Biochemist: The target is large ribosomal subunit protein uL23 from an unclassified Parcubacteria group organism, possibly just one domain of it.

Target sequence: MPQGKNPGLYKIVEKPIVTEKAVSLSGGNKYVFRVSPKTNKVEVRKAIEKLYDVKVKDIRVINVIAKKRQVGRFEGWRSGFKKAIITLEKGFSIEISHS

Starting antibody Fv, numbered sequentially along each chain: VH: QVQLVQSGAEVKKPGASVKVSCKASGYKVDKYYMSWVRQAPGQGLEWMGVIDEDGEPDYAQKLQGRVTMTTDTSTSTAYMELRSLRSDDTAVYYCARTNIRYFKVWGQGTTVTVSS VL: DIQMTQSPSSLSASVGDRVTITCRASEDVYFGLSWYQQKPGKAPKLLIYAFFAYLTGVPSRFSGSGSGTDFTLTISSLQPEDFATYYCQQSYDGETFGQGTKLEIK

In silico complex, binder last:
Amino acid sequence: MPQGKNPGLYKIVEKPIVTEKAVSLSGGNKYVFRVSPKTNKVEVRKAIEKLYDVKVKDIRVINVIAKKRQVGRFEGWRSGFKKAIITLEKGFSIEISHS
Amino acid sequence: QVQLVQSGAEVKKPGASVKVSCKASGYKVDKYYMSWVRQAPGQGLEWMGVIDEDGEPDYAQKLQGRVTMTTDTSTSTAYMELRSLRSDDTAVYYCARTNIRYFKVWGQGTTVTVSS
Amino acid sequence: DIQMTQSPSSLSASVGDRVTITCRASEDVYFGLSWYQQKPGKAPKLLIYAFFAYLTGVPSRFSGSGSGTDFTLTISSLQPEDFATYYCQQSYDGETFGQGTKLEIK
């Protein structure tokens, strides 16, 4: 590509979150993605708009903190991650496969 | 309503050149990348190159030195010129609007036949 | 260059069947994979792109899965209009197409 590779975009947006709760948000034109821990709203906006050819109205970025978890006699960790809730401008939508 | 309309079929002799046009409507040609993809008879799709919104091209290594891709913003038209034609350049040539290297909108294709 | 290998090269199936087509990249392409449908004499049509998003109007019986080097396109219940050639295309580093899979109806 004349402007280099796409790996920056796929490193900012890691995957869609397609839980039942996340799917219920799509009726309000909202979409949930797991994003790089190092990213910010500006980078996420650019990545989503380029990947899907859409206009983003609003972004909420949420840090989900790693938490200790105990199951029976075993101790483990639920690792933290960063997620973004994306609201698209009117007239834009994304349909993501659930399989 | 984004559309890409390509120029008509061409018959050429080996050693000649062909220049295929791709007229964009519904957007300005200098606002998106434009890729060219060809398909030889009975074969798969072969990416030829791309021209970006600033008019900078990037060509497939196989075609380097033989291909030129340009845009004319005043007519909203992209061009692909292939020189020193050989019989294995016989193919349908497509323009396609690129959005992060996937091809959402395609032209109807231009058949180029190279025969002696 | 990243090489894309599809399998099978062709297959026959009946209306209503579940059909699976696979695509393997020679290098990690993460989620930078797209699927196209092409009917004879027509330009290819984008079906599924970045992170398995559908282009508007693509039937839900089409689904994509995989990541990294191994990807699958599934048609859950084959319809007569699905008779076509299918191409995968990586968009991670350059734009490389697989060689195609021709789907024929029995």

Structural biologist: All structures here are computed rather than measured, and each effect reflects how a structure prediction model rates the interface.

Biochemist: The first candidate is H:Y33H, in CDR-H1, with H: and L: marking the antibody's heavy and light chains and bare numbers the target. What does the tyrosine touch?

Structural biologist: That is unknown, because the model cannot place the starting antibody reliably. Predicted binding is unchanged. With histidine the placement stays uncertain, and the starting design remains the parent.

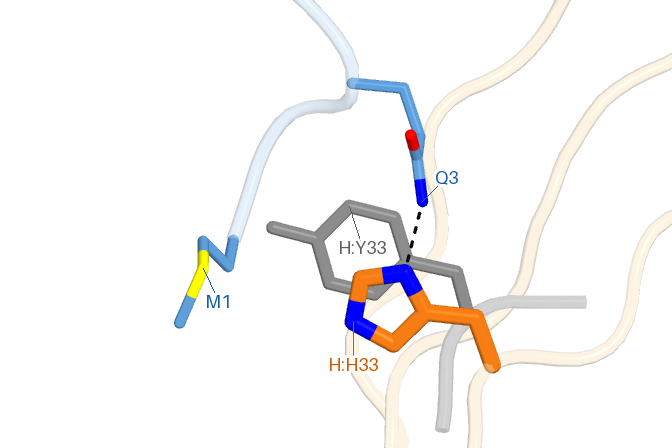
H:Y33H near target M1 and Q3, with the old side chain gray, the new one orange and target residues blue. Only one of the repeated predictions is pictured each time, with dashes for its possible hydrogen bonds; the text goes by what most predictions agree on, which may be fewer bonds.

Biochemist: What about H:E56W, from an acid to a large aromatic in CDR-H2?

Structural biologist: The glutamate has no contacts we can assign either. This candidate ranks about level with the parent. The added aromatic surface does not settle the complex, and the mutation is left behind.

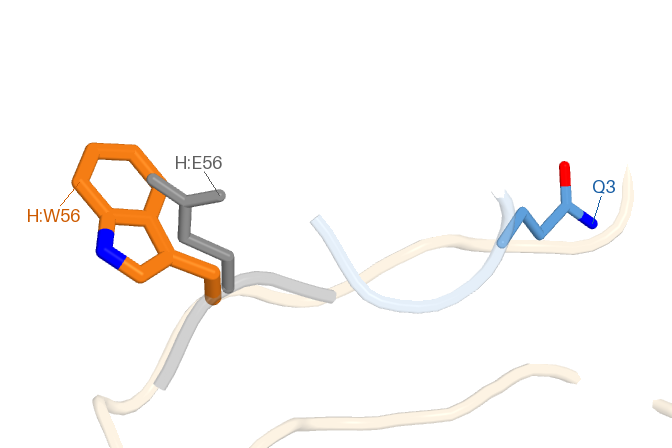
H:E56W with target Q3.

Biochemist: And L:Y54L, in CDR-L2?

Structural biologist: This tyrosine's partners are equally uncertain. Predicted binding is improved, and the candidate becomes the parent. A defined complex appears, with L:L54 lying against E95 and S97 in the target's C-terminal tail and forming a main-chain hydrogen bond with E95. That bond needs no particular side chain, so I infer that the smaller leucine lets the backbones approach.

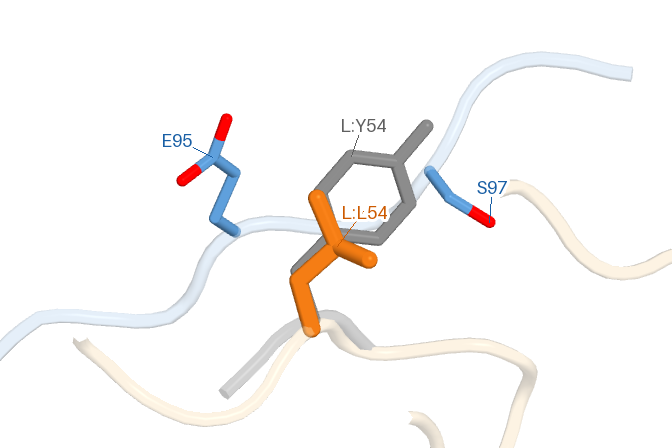
L:Y54L with target E95 and S97.

Biochemist: Next is L:Y30F + L:F51I + L:S91D + L:Y92F. What do those residues do in the parent?

Structural biologist: L:Y30 in CDR-L1 rests on K11, and L:F51 in CDR-L2 covers Y10, V13, E14, K15, P16 and L51. In CDR-L3, L:S91 hydrogen-bonds to Y10 and L:Y92 grazes K11. The predicted effect is negative, and the model no longer settles on a placement. Losing the broad ring at L:51 or putting a charge beside Y10 could be responsible, but the mutations cannot be separated. The parent stays.

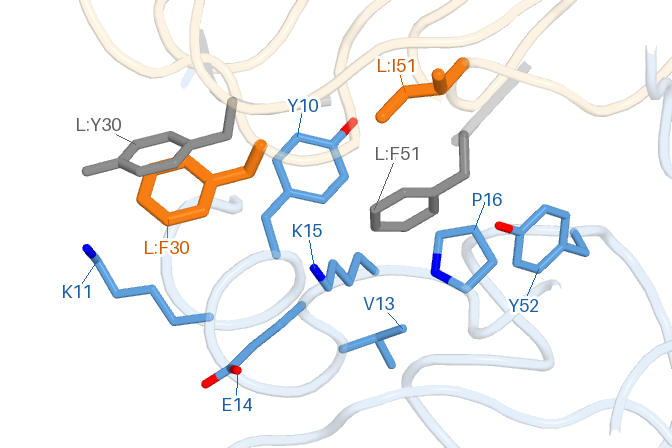
L:F51I and L:Y30F with target Y10, K11, V13, E14, K15, P16 and Y52.

Biochemist: How does L:F31L fare?

Structural biologist: This CDR-L1 phenylalanine only brushes Y10, E14 and K15. The candidate ranks higher and takes over as parent. Leucine packs against V13 and E14, while L:Y30 gains Y10 and L:F52 gains P16 and F33. On the heavy chain, H:N99 loses its hydrogen bond to K50, and H:I100 leaves L9 and L51. A smaller, branched side chain probably seats the light chain better, outweighing those losses.

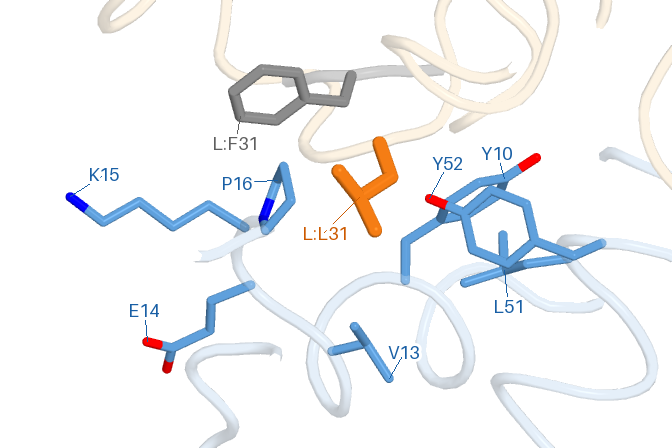
L:F31L with target Y10, V13, E14, K15, P16, L51 and Y52.

Biochemist: Now H:D58E + H:I100N + L:L33I + L:Y92F, across both chains?

Structural biologist: Beforehand, H:D58 in CDR-H2 touches P2, and H:I100 in CDR-H3 touches K50. L:L33 in CDR-L1 has no consistent partner, while L:Y92 lies against P7, Y10 and K11 and hydrogen-bonds to K11. By the model, this candidate is more likely to bind, so the whole set carries forward.

The longer H:E58 keeps P2 and reaches Q3, hydrogen-bonding to its backbone. H:N100 still meets K50, L:I33 stays out of contact, and L:F92 keeps Y10 and K11 without the hydrogen bond. The salt bridge from H:K104 to D53 disappears. The extra reach toward Q3 may help, but no single mutation can take the credit.

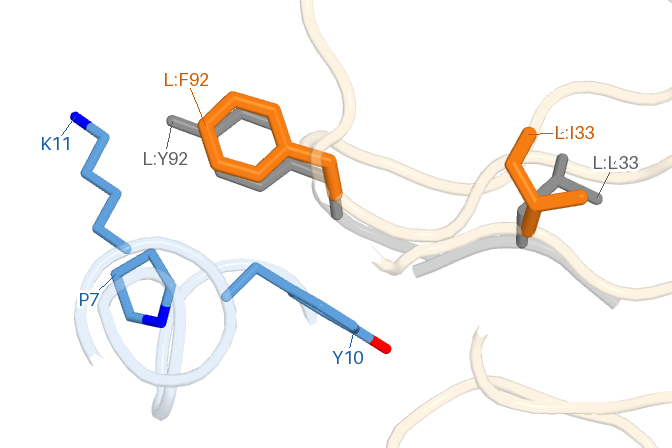
L:Y92F and L:L33I with target P7, Y10 and K11.

Biochemist: What happens with H:N100V?

Structural biologist: The asparagine sits against K50, in a target helix. The predicted effect is neutral, and the parent is retained. Valine makes the same contact, though H:E58 stops packing against Q3. Apparently a compact side chain, polar or nonpolar, can serve here.

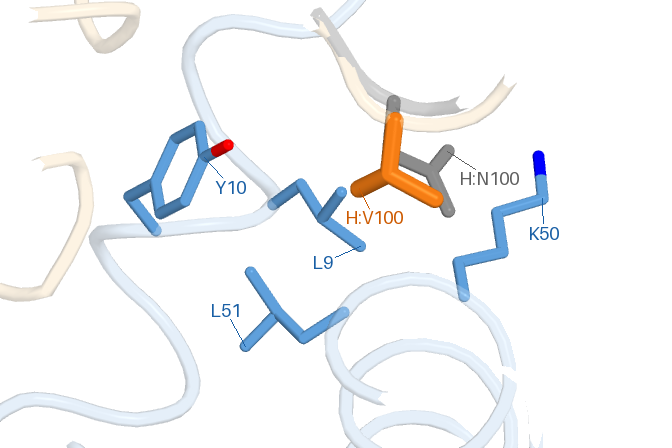
H:N100V with target L9, Y10, K50 and L51.

Biochemist: And L:Y49R, in the framework?

Structural biologist: That tyrosine rests against target Y52. Predicted binding is sharply reduced, so the mutation is dropped. With arginine, the antibody has no reliable placement at all. The contact between aromatic side chains looks like an anchor that a flexible, charged residue cannot replace.

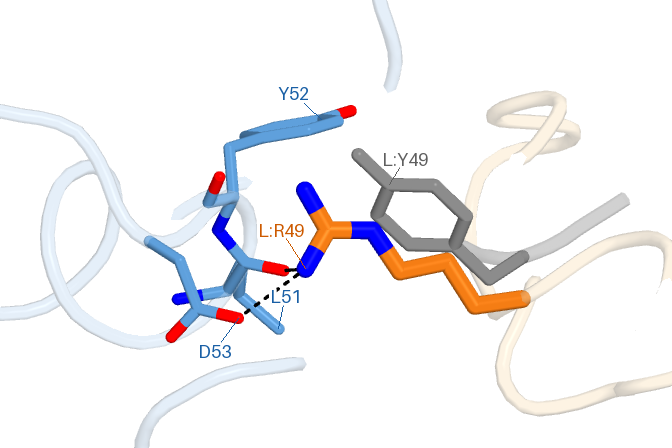
L:Y49R with target L51, Y52 and D53.

Biochemist: What does L:S91W do?

Structural biologist: It replaces the serine that hydrogen-bonds to Y10. The predicted effect is positive, making this the new parent. Tryptophan packs against both Y10 and L51, and the backbone of H:N99 gains a hydrogen bond to K50. The indole probably fills space between these helical residues, burying nonpolar surface that serine cannot reach.

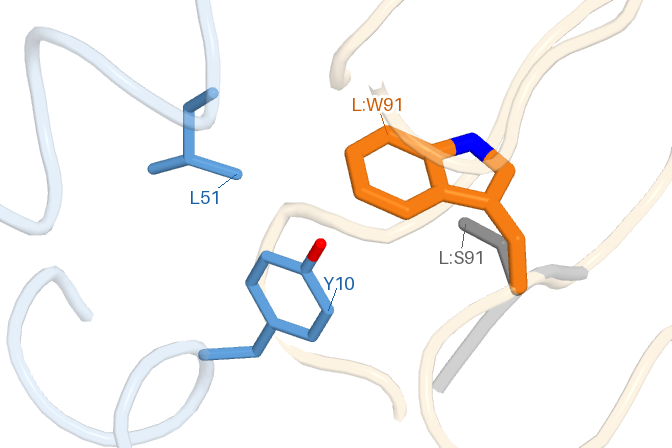
L:S91W with target Y10 and L51.

Biochemist: Then L:F52I, in CDR-L2?

Structural biologist: The phenylalanine contacts a largely hydrophobic patch of P16, V18, F33, Y52 and I96, and its backbone hydrogen-bonds to S97. This candidate ranks lower and is set aside. Isoleucine keeps P16, I96 and the backbone bonds but loses V18, F33 and Y52. L:Y30 also leaves E14 and L:L31 leaves F33, and new heavy-chain packing on K50 and L51 does not compensate. Hydrophobicity alone seems insufficient without the ring's reach.

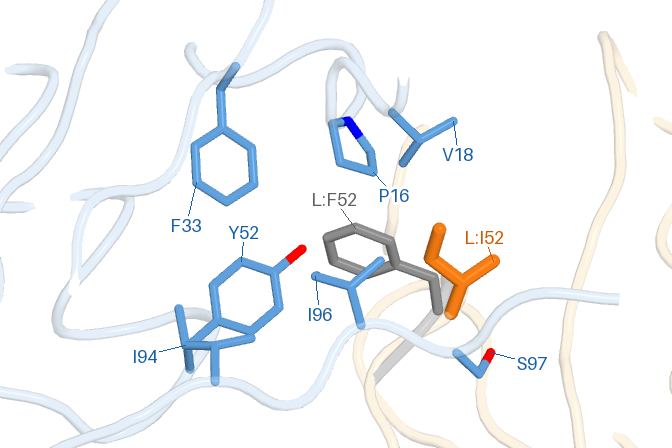
L:F52I with target P16, V18, F33, Y52, I94, I96 and S97.

Biochemist: How about H:D52E + L:F52W + L:L54P + L:W91H?

Structural biologist: H:D52 in CDR-H2 skims M1, P2 and K5. L:F52 occupies that hydrophobic patch, L:L54 pairs with E95 and touches S97, and L:W91 spans Y10 and L51. The model finds this candidate much less likely to bind, so the parent stands.

H:E52 has no lasting contact. L:W52 gains a hydrogen bond to Y52 but loses F33 and the bonds to S97. L:P54, lacking an amide hydrogen, still touches E95 but no longer bonds to it, and L:H91 keeps only Y10. CDR-H3 loses hydrogen bonds to K50 and L51, despite some new contacts elsewhere. Disrupted pairing with the tail is a plausible cause, though none of these mutations is isolated.

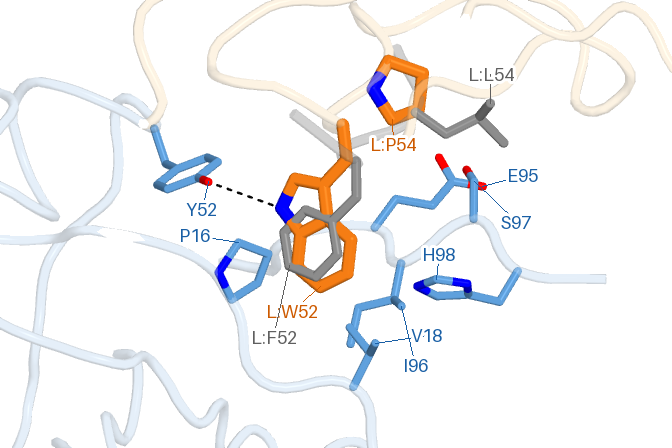
L:F52W and L:L54P with target P16, V18, Y52, E95, I96, S97 and H98.

Biochemist: What of H:Y102K, in CDR-H3?

Structural biologist: The tyrosine hydrogen-bonds to the backbone of L51. The predicted effect is strongly negative, and we keep the parent. Lysine makes only glancing contact with L51, Y52 and D53, with no salt bridge to that aspartate. H:N100 gains packing on K50, but H:N99 loses its bond there and L:Y30 loses E14. The rigid ring probably holds its hydroxyl in place in a way that lysine cannot imitate.

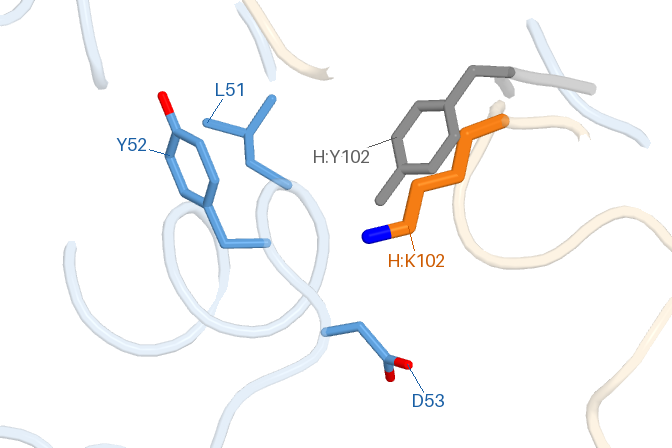
H:Y102K with target L51, Y52 and D53.

Biochemist: And L:F52N?

Structural biologist: Again the starting point is the ring covering P16, V18, F33, Y52 and I96. Predicted binding is reduced, and the phenylalanine stays. Asparagine preserves the backbone bonds to S97 but none of that packing. H:Y102 gains packing on L51, while L:A50 loses its bond to Y52, L:Y30 loses E14 and L:L31 loses F33. As with isoleucine, the patch seems inadequately covered even though the backbone pairing survives.

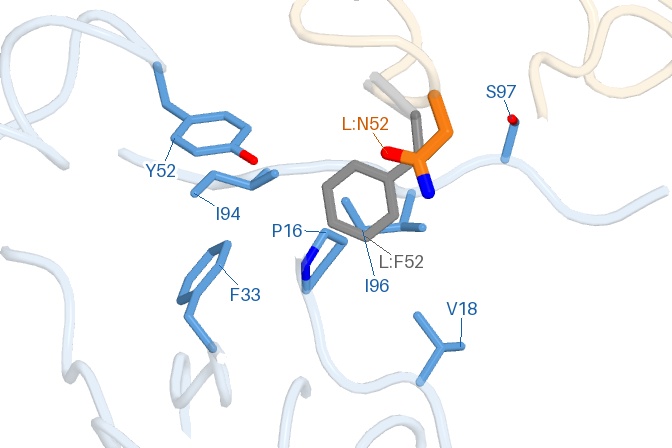
L:F52N with target P16, V18, F33, Y52, I94, I96 and S97.

Biochemist: H:R101K keeps the positive charge. What does that CDR-H3 arginine touch?

Structural biologist: It lies against Q3 and Y10. The candidate ranks far lower and is discarded. Lysine contacts L9 and L51 instead, and the antibody shifts on the target. The light chain picks up contacts with Y10 and L51, but L:Y30 leaves K11 and E14, and H:N99 loses its bond to K50. Charge alone is apparently not enough, and arginine's length and flat guanidinium group may be what fits.

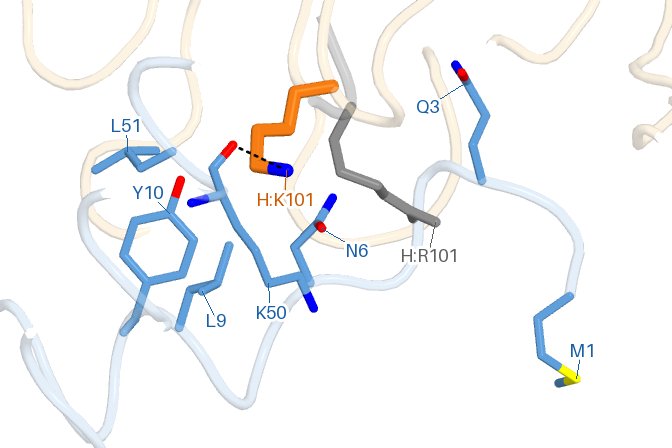
H:R101K with target M1, Q3, N6, L9, Y10, K50 and L51.

Biochemist: Next comes H:V50Y + H:D54N + L:F51Y + L:L54F. Where do those start?

Structural biologist: H:V50 and H:D54, in CDR-H2, make no regular contact. L:F51 now rests on P16, and L:L54 lies along E95 and S97. Predicted binding is greatly reduced, so none carries forward.

H:Y50 hydrogen-bonds to the backbone of G4, H:N54 remains unengaged, and L:Y51 adds K15. L:F54 keeps the E95 backbone bond and touches S97, but stops packing against E95. L:Y30, L:L31 and L:F52 lose E14, F33 and V18, respectively. A ring at L:54 may fit poorly, as the original tyrosine seems to, but any of the mutations could contribute.

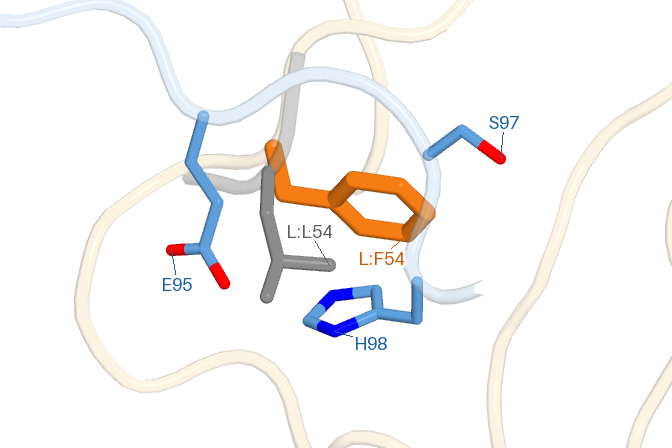
L:L54F with target E95, S97 and H98.

Biochemist: What about reversing the charge with H:R101E?

Structural biologist: That removes the arginine lying on Q3 and Y10. By the model, the candidate is far less likely to bind, and the parent is kept. Glutamate makes only faint contact with P2 and Y10, and L:Y30 loses E14. The shorter side chain probably cannot supply arginine's packing, and the lysine result argues against blaming charge alone.

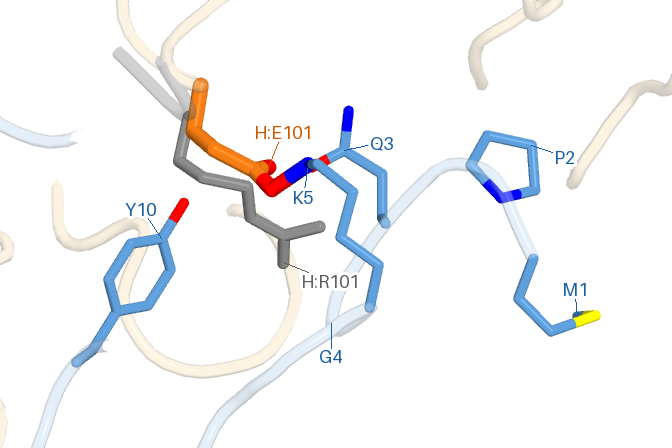
H:R101E with target M1, P2, Q3, G4, K5 and Y10.

Biochemist: And H:Y33F?

Structural biologist: In this parent the tyrosine just grazes P2. The candidate ranks lower, so tyrosine stays. Phenylalanine has no persistent target contact, but so small a difference does not really explain the result. The neutral histidine result comes from an antibody without a settled placement and adds little.

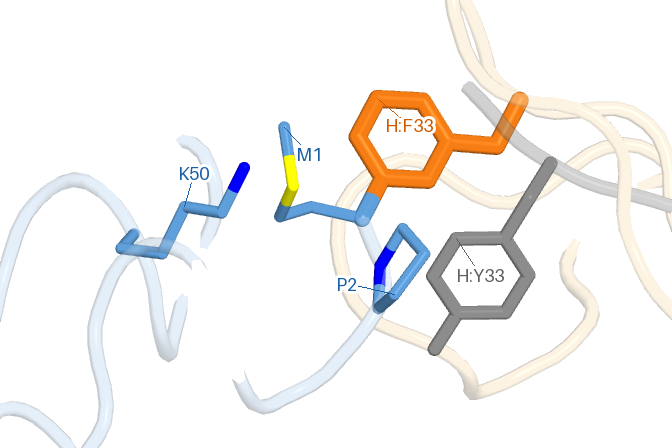
H:Y33F with target M1, P2 and K50.

Biochemist: What does H:R101Y give?

Structural biologist: Once more, the arginine on Q3 and Y10 is replaced. The predicted effect is strongly negative, and the mutation is not kept. Tyrosine lies against N6, L9, K50 and L51, and the antibody shifts. H:V50 gains P2, H:R97 forms a salt bridge with D53, and H:N99 bonds differently to K50, while L:Y30 loses K11 and E14. Every replacement here gives up the packing on Q3 and Y10, suggesting that it helps hold the whole arrangement.

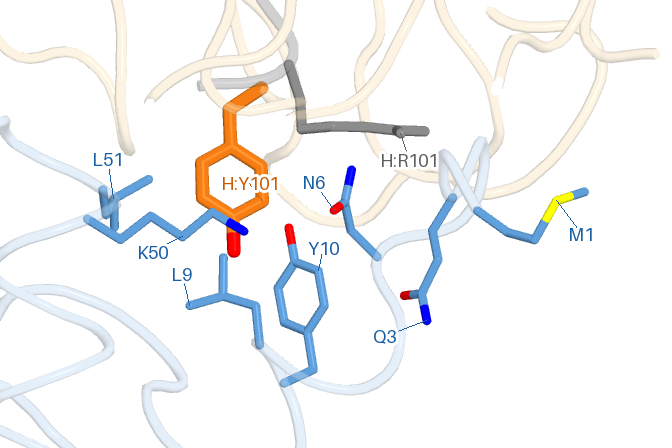
H:R101Y with target M1, Q3, N6, L9, Y10, K50 and L51.

Biochemist: Which design is best overall?

Structural biologist: The parent carrying H:D58E + H:I100N + L:F31L + L:L33I + L:Y54L + L:S91W + L:Y92F. It ranks far higher than the start and has a confidently predicted interface, though whether it really binds is unknown.

Its sequence is: VH: QVQLVQSGAEVKKPGASVKVSCKASGYKVDKYYMSWVRQAPGQGLEWMGVIDEDGEPEYAQKLQGRVTMTTDTSTSTAYMELRSLRSDDTAVYYCARTNNRYFKVWGQGTTVTVSS VL: DIQMTQSPSSLSASVGDRVTITCRASEDVYLGISWYQQKPGKAPKLLIYAFFALLTGVPSRFSGSGSGTDFTLTISSLQPEDFATYYCQQWFDGETFGQGTKLEIK

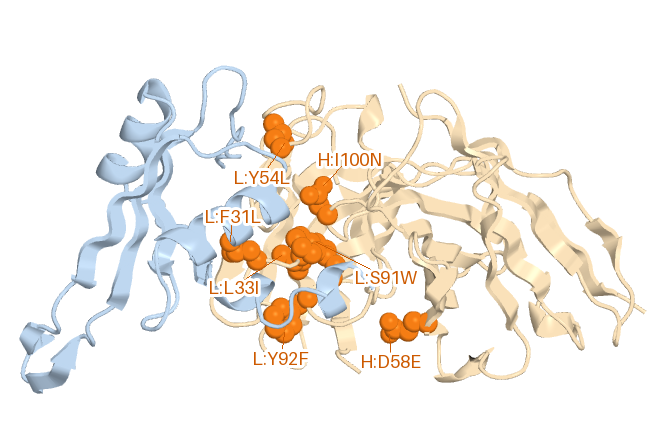
The whole final complex, with the target pale blue, the antibody pale orange and side chains that differ from the start as orange spheres.

Biochemist: So what does this target want from a binder?

Structural biologist: The predictions favor closely fitted nonpolar packing, mostly from the light chain, supported by hydrogen bonds involving the backbone. They favor phenylalanine at L:52 over P16, V18, F33, Y52 and I96, tyrosine at L:49 against Y52, and tryptophan at L:91 across Y10 and L51. Leucine is preferred to the original aromatics at L:31, against V13 through P16, and at L:54, where CDR-L2 pairs with the target's tail at E95 and S97. L:Y30 and L:F92 add ring contacts around K11.

On the heavy chain, the model favors arginine at H:101 against Q3 and Y10, and tyrosine at H:102 bonding to the L51 backbone. H:100 accepts asparagine or valine, and H:33 does better with tyrosine than phenylalanine. The predictions argue against shrinking L:F52, putting basic residues in place of L:Y49 or H:Y102, and replacing H:R101, even with lysine. Proline or a ring at L:54 is also suspect, although the proline and phenylalanine appear only alongside other mutations.